The target was the putative 8-oxo-dGTP diphosphatase YtkD from Sporolactobacillus.

Target sequence: MGKQLSFPDLYGNKVTLALLAEPFSKDPRHVWVVCRFNHQWLLTRHSKRGLEFPGGKVEPGEQPEAAARREVFEETGAHVANLFFIGQYQVEWQAERMIKNIYFAEIDRIELKKDYLETDGPRLIRSFPDSIKDEKQFSFIMKDRVFLDALNAVRQKEWLPVPE

Starting minibinder: MKKKLREVKVLYARMPDGSEVEVPDYYYLQTPEARKEALKLYEKFVKNNPGAVIFNKTVTKYVEE

Folding the sequences together gives this model.
């Protein structure tokens, strides 16, 4: 069974995280997609933030699942074979809330493109460094509890391929 | 030194001309220096080959254990 947690971020804002549980909001404004390409994690390098899993805003009239597939393709060229909702988190800052759906995506293939807009295209890695917080190349998005808990949830649900 | 024959998944690309080539992948490289070099080659490959399609291919290789 999934779980829901609350904790402060580095600035003292309340973060509410629900993993493998019912979402607490039907109206997420962003998506974030943990991508797996067989034995590799698929990231992208954002020009300003660094290495991170793909994601972005849900466009007006767009379903969150469609946004997830679109952002993955735009930023990496990857075609999603299977998409799983794994959770949602919210950051409350003053009078504003950012609500982000978290997906796990199994990637079919990566189509290389001429232009990835704000990113440098696909970046594949087999494993994350032990202390990702110390690695300058990684985006701050990859350096918080949401990232760690999301990876653990994917591993615990055995969505990953059987090791060879 | 001990090597074993194993089936492994390796990054390949189908090029626009229909050929298939291996894409640089630093999983099998033991040193930080070798991994950095493989990363440079990977980044050049991605940048220089729009239209190519990367996929995983199962191949048989000798690997060190």
């Amino acid at each position: 069974m999934g779980k829901q947690l609350s904790f402060p971020d580095l600035y003292g804002n309340k973060v509410t995280l629900a993993l493998l549980a019912e979402p607490f909001s039907k109206d997420p404004r962003h998506v974030w997609v943990v991508c797996r390409f067989n034995h590799q994690w698929l990231l992208t390098r954002h020009s300003k933030r660094g290495l991170e899993f793909p994601g972005g805003k849900v466009e007006p009239g767009e379903q969150p699942e469609a946004a997830a597939r679109r952002e993955v393709f735009e930023e990496t060229g990857a075609h999603v074979a299977n998409l799983f909702f794994i959770g949602q988190y919210q950051v409350e800052w003053q009078a504003e809330r950012m609500i982000k759906n978290i997906y796990f995506a199994e990637i079919d293939r990566i189509e290389l493109k001429k232009d990835y807009l704000e990113t440098d295209g696909p970046r594949l890695i087999r494993s994350f460094p032990d202390s990702i917080k110390d690695e300058k190349q990684f985006s701050f998005i990859m350096k918080d509890r949401v990232f760690l808990d999301a990876l653990n949830a994917v591993r615990q649900k055995e969505w990953l391929p059987v090791p060879e | 030194m001990k090597k074993k024959l194993r089936e492994v998944k390796v990054l390949y690309a189908r090029m626009p001309d229909g050929s298939e080539v291996e894409v640089p992948d630093y999983y099998y490289l033991q040193t930080p220096e070798a991994r950095k070099e493989a990363l440079k080659l990977y980044e050049k490959f991605v940048k220089n080959n729009p239209g190519a399609v990367i996929f995983n291919k199962t191949v048989t290789k000798y690997v060190e254990e």

All structures and binding outcomes described here were computed rather than measured.

The first round changed binder leucine 39 to methionine and tyrosine 42 to glutamate, and scoring suggested far poorer binding. Both helix residues had rested against the target's Arg123, with Tyr42 also packing on Pro122 and hydrogen-bonding to its backbone. The variant had no reliable pose, and neither substitution could be blamed alone.

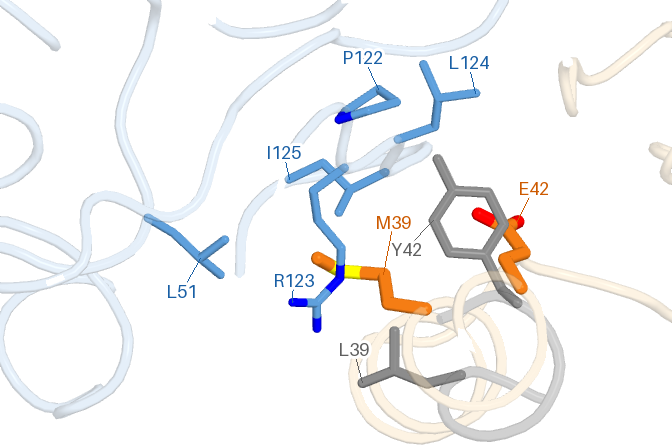
Leucine 39 to methionine and tyrosine 42 to glutamate, overlaid on the earlier pose near target Pro122 and Arg123, with old side chains gray, new ones orange and target residues blue. Throughout, dashed lines are the polar contacts of just the one model drawn; the description keeps to bonds found in a majority of the models.

Next, tyrosine 27 went to phenylalanine and asparagine 56 to proline. Benchmarked against the incumbent, still the starting design, the variant ranked about equally for predicted binding. The loop ring at 27 still lay on target Arg126 without its hydroxyl, while Pro56, in the third strand, kept the contact with target Asn38 and added Phe37.

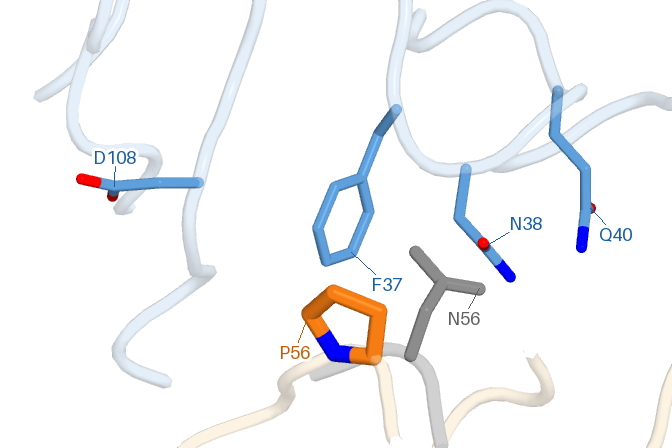
Asparagine 56 to proline, beside target Phe37 and Asn38.

The tyrosine 26 to glutamate variant roughly kept its predicted affinity. The tyrosine had hydrogen-bonded to the backbone of target Leu124, whereas the glutamate only grazed Ile125 and Arg126. That bond was apparently dispensable.

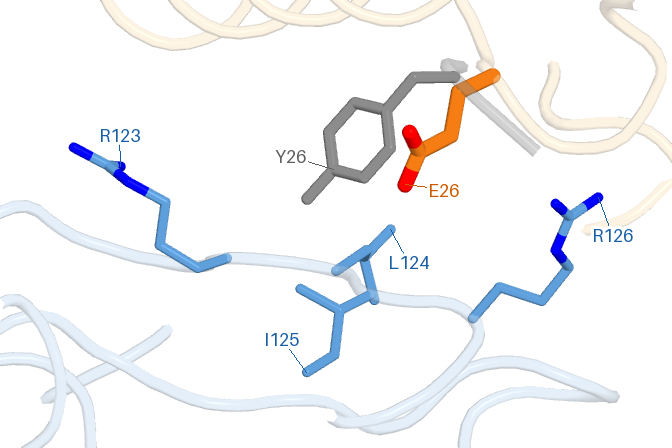
Tyrosine 26 to glutamate, near target Leu124, Ile125 and Arg126.

Scoring tyrosine 42 to alanine suggested much weaker binding, and no convincing pose emerged. A methyl group could replace neither the ring's packing on target Pro122 and Arg123 nor the hydroxyl's hydrogen bond. Losing this tyrosine could therefore have been enough to explain the first round.

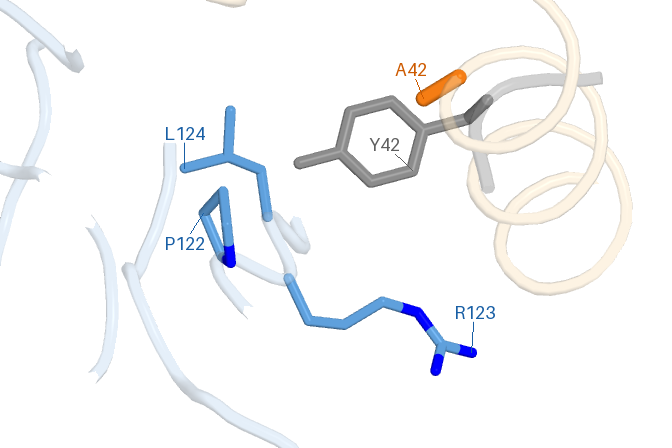
Tyrosine 42 to alanine, overlaid on the earlier pose beside target Pro122, Arg123 and Leu124.

With phenylalanine 55 to leucine and asparagine 56 to aspartate, the binder ranked far below the incumbent for predicted binding. Phe55 had only brushed target Phe37, and Asn56 had packed on Asn38. The binder now sat differently, with neither new residue in steady contact.

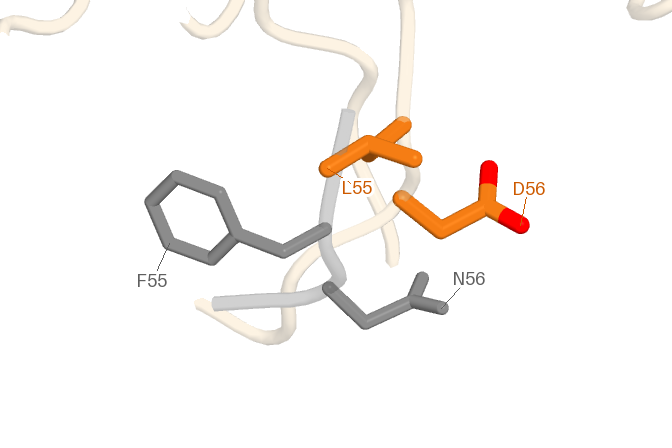
Phenylalanine 55 to leucine and asparagine 56 to aspartate, with the old binder overlaid on the new pose and no target residue near enough to draw.

The asparagine 49 to methionine variant lost a great deal of predicted affinity. Both side chains made only glancing contact with target Leu112, so the local contacts did not explain it. Elsewhere, binder Tyr26 and Tyr42 lost their hydrogen bonds to the target backbone, perhaps because the loop after the helix had been disturbed.

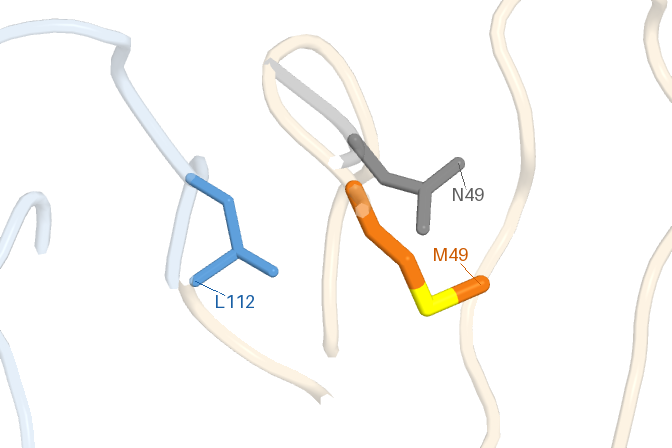
Asparagine 49 to methionine, beside target Leu112.

Scoring asparagine 56 to aspartate on its own suggested far poorer binding, with no dependable pose in place of the one that packed it on target Asn38. Aspartate is nearly the same shape as asparagine, and proline had been tolerated, so the negative charge was the likely problem.

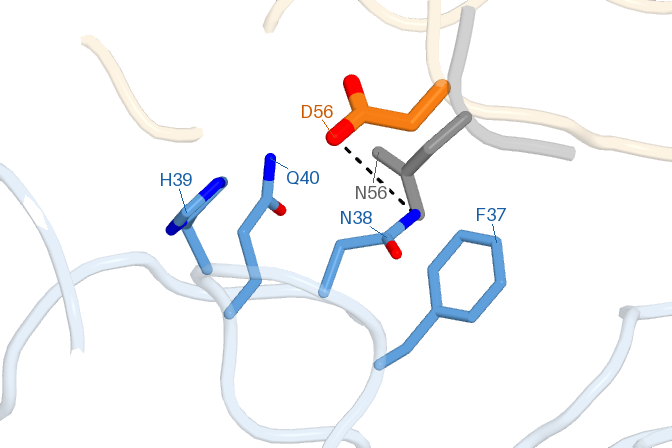
Asparagine 56 to aspartate, near target Phe37, Asn38 and His39.

Tyrosine 42 to phenylalanine, together with phenylalanine 45 to tryptophan, ranked above the incumbent for predicted binding, and both were carried forward. Phe42 gave up the hydrogen bond to target Pro122 and packed on Arg123 and Leu124, implying that the ring mattered more than the hydroxyl. Trp45 kept the contact with target Leu112, offering a broader hydrophobic face. Binder Asp25 also gained a salt bridge to target Arg126. The credit could not be divided between the substitutions.

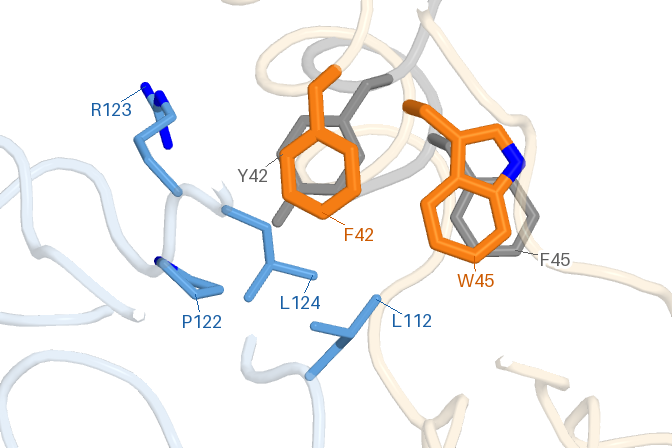
Tyrosine 42 to phenylalanine and phenylalanine 45 to tryptophan, with target Leu112, Arg123 and Leu124.

On this new incumbent, the lysine 9 to arginine and leucine 11 to proline variant held about the same predicted affinity. Arg9 preserved a backbone hydrogen bond to target Asn38, while Pro11 largely gave up the leucine's packing on Phe37. These first-strand side chains seemed to contribute little.

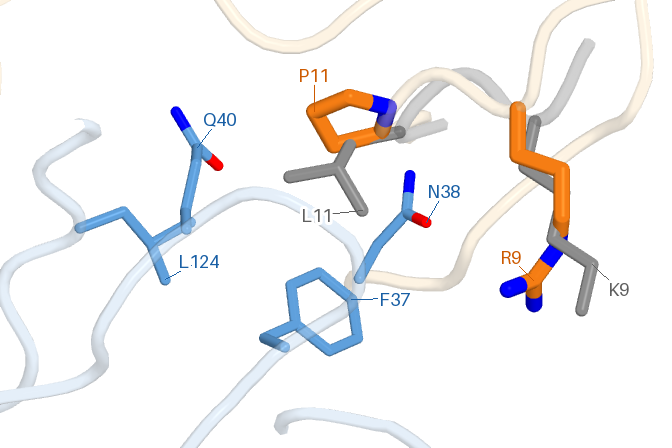
Lysine 9 to arginine and leucine 11 to proline, near target Phe37 and Asn38.

Scoring leucine 39 to tyrosine suggested essentially unchanged binding. In this incumbent the leucine touched the target only lightly, whereas the tyrosine packed on target Leu51, Ile125, Gln137 and Phe138. The extra contact brought no evident benefit, and the leucine stayed.

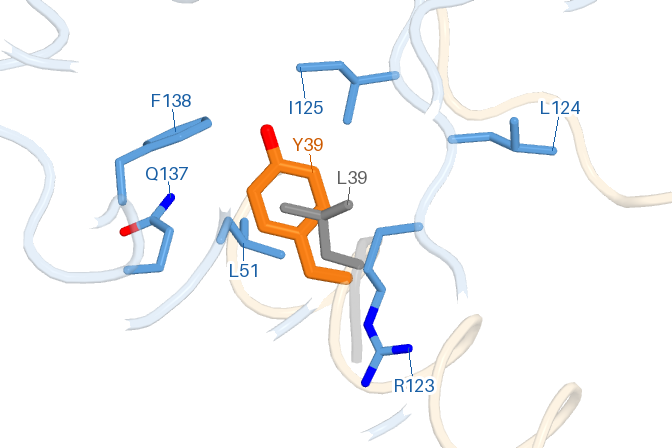
Leucine 39 to tyrosine, among target Leu51, Ile125, Gln137 and Phe138.

Benchmarked against the incumbent, lysine 9 to tyrosine came out about level for predicted binding. It traded the backbone hydrogen bond to target Asn38 for packing on Asn38 and His39, again suggesting a permissive position.

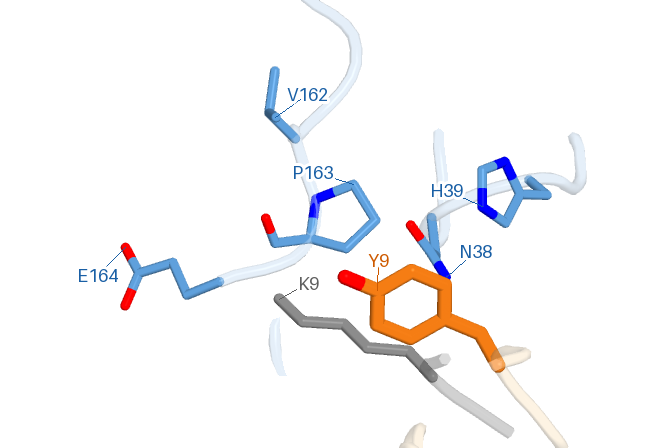
Lysine 9 to tyrosine, beside target Asn38 and His39.

The variant with phenylalanine 42 to tryptophan and alanine 52 to arginine suffered a large drop in predicted affinity. Trp42 hydrogen-bonded to the backbone of target Pro122 and still packed on Arg123, but no longer on Leu124. Arg52 retained the main-chain pairing with target Leu112. The indole may have been too bulky, or the arginine poorly accommodated, but neither was tested alone.

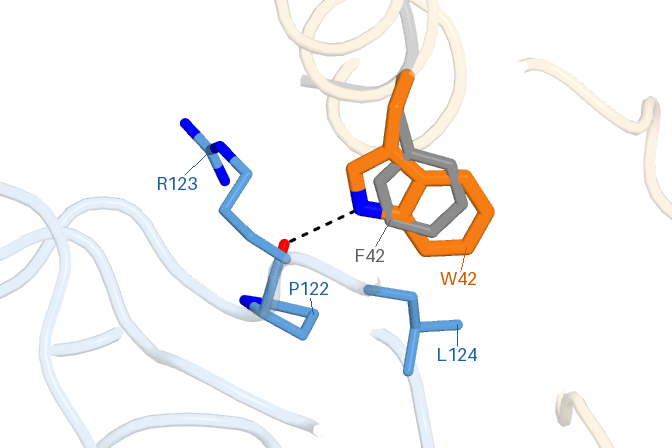
Phenylalanine 42 to tryptophan, beside target Pro122, Arg123 and Leu124.

Scoring tyrosine 26 to valine suggested better binding, and this variant became the incumbent. Neither residue touched the target steadily, but the neighboring loop residues engaged it. Binder Tyr28 now packed on target Gln40 and made a backbone hydrogen bond to it, and binder Gln30 bonded to the backbone of target Leu124, although the Asp25 salt bridge was lost. The β-branched valine may have favored a loop shape that presented these neighbors better.

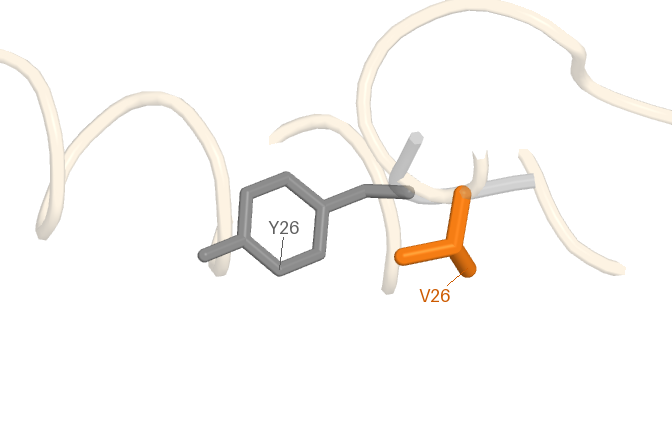
Tyrosine 26 to valine, with no target residue near enough to draw.

Tyrosine 28 to aspartate ranked lower than the incumbent for predicted binding. The tyrosine had lain against target Gln40 and Leu124, whereas the short, charged aspartate found no lasting contact. Binder Gln30 also lost its bonds to the backbone of target Leu124 and Arg126, so the ring probably helped anchor the loop.

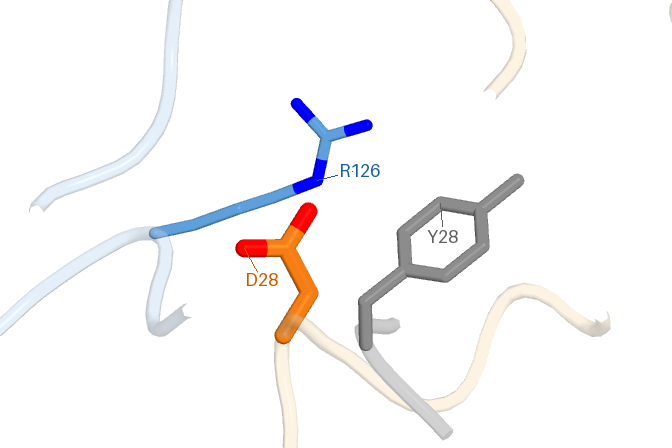
Tyrosine 28 to aspartate, with the old binder overlaid on the new pose near target Arg126.

The leucine 29 to glycine variant more or less kept its predicted affinity. The leucine had merely skimmed target Gln40 and Arg126, and the glycine still skimmed Gln40, so there was little to lose.

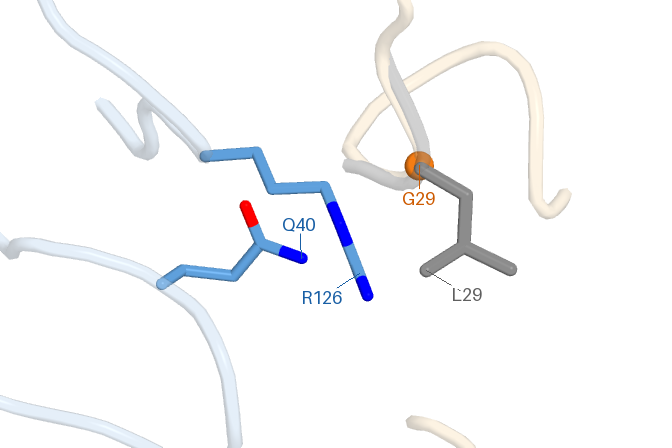
Leucine 29 to glycine, near target Gln40 and Arg126.

Scoring leucine 39 to tyrosine with asparagine 56 to threonine suggested poorer binding. Position 39 moved its packing from target Arg123 to Ile125, while Thr56 touched Phe37 as well as Asn38. Binder Tyr28, meanwhile, lost its hold on target Gln40 and Leu124.

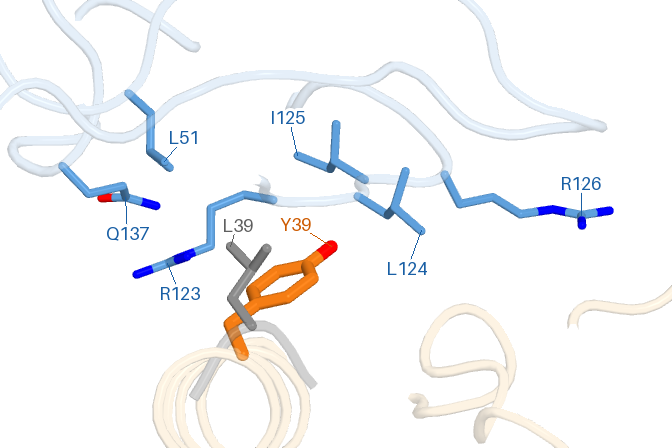
Leucine 39 to tyrosine in the double variant, near target Arg123 and Ile125.

Leucine 39 to tyrosine alone ranked far below the same incumbent for predicted binding, so the threonine was unlikely to have caused the previous loss. The ring again packed on target Ile125 instead of Arg123, and binder Tyr28 lost target Gln40 while binder Gln30 lost its bond to Leu124. Since this substitution had been neutral before Val26 arrived, its bulk seemed to conflict with the loop's new arrangement.

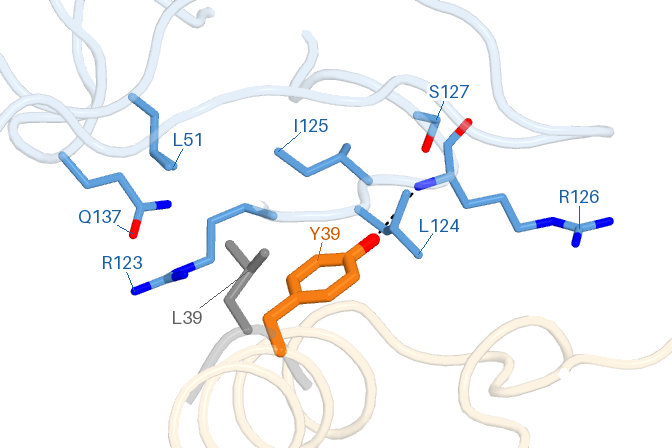
Leucine 39 to tyrosine alone, near target Arg123, Leu124 and Ile125.

The best design overall carried tyrosine 26 to valine, tyrosine 42 to phenylalanine and phenylalanine 45 to tryptophan. It was predicted to bind far better than the start, with a confidently modelled interface.

Final sequence: MKKKLREVKVLYARMPDGSEVEVPDVYYLQTPEARKEALKLFEKWVKNNPGAVIFNKTVTKYVEE

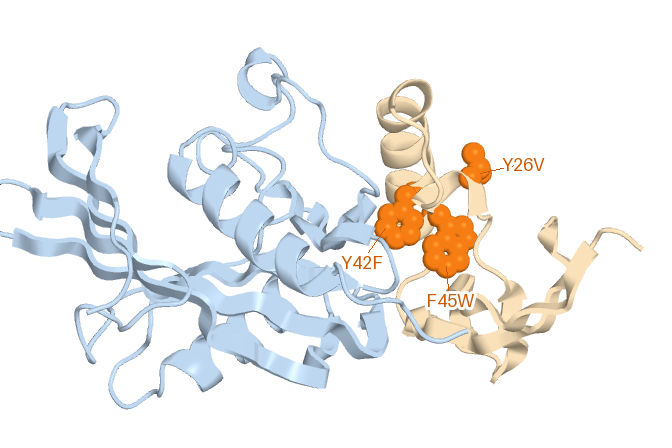
The final complex, with the target pale blue, the binder pale orange and the side chains that differ from the start shown as orange spheres.

For this target, the predictions favored a binder that paired a strand with the target's edge and laid a helix alongside. Binder Gly51, Ala52 and Ile54 made main-chain hydrogen bonds to target Leu112 and Ile110, and hydrophobic Trp45, Val46 and Ile54 covered Leu112. Position 42 did best with a six-membered aromatic ring against target Arg123, flanked by a compact leucine at 39 and the salt bridge from Glu43. In the loop, they favored valine at 26, which accompanied the engagement of Tyr28 with target Gln40 and Leu124 and of Gln30 with the target backbone. Binder Arg35 added contacts with target Ile125, Ser127 and Pro129, though it was never varied.

Binder positions 9, 11, 27 and 29 tolerated the changes tried. The predictions disfavored removing the ring at 42, aspartate at 28 or 56, methionine at 49, the pairing of Trp42 with Arg52, and tyrosine at 39 once the loop had engaged the target.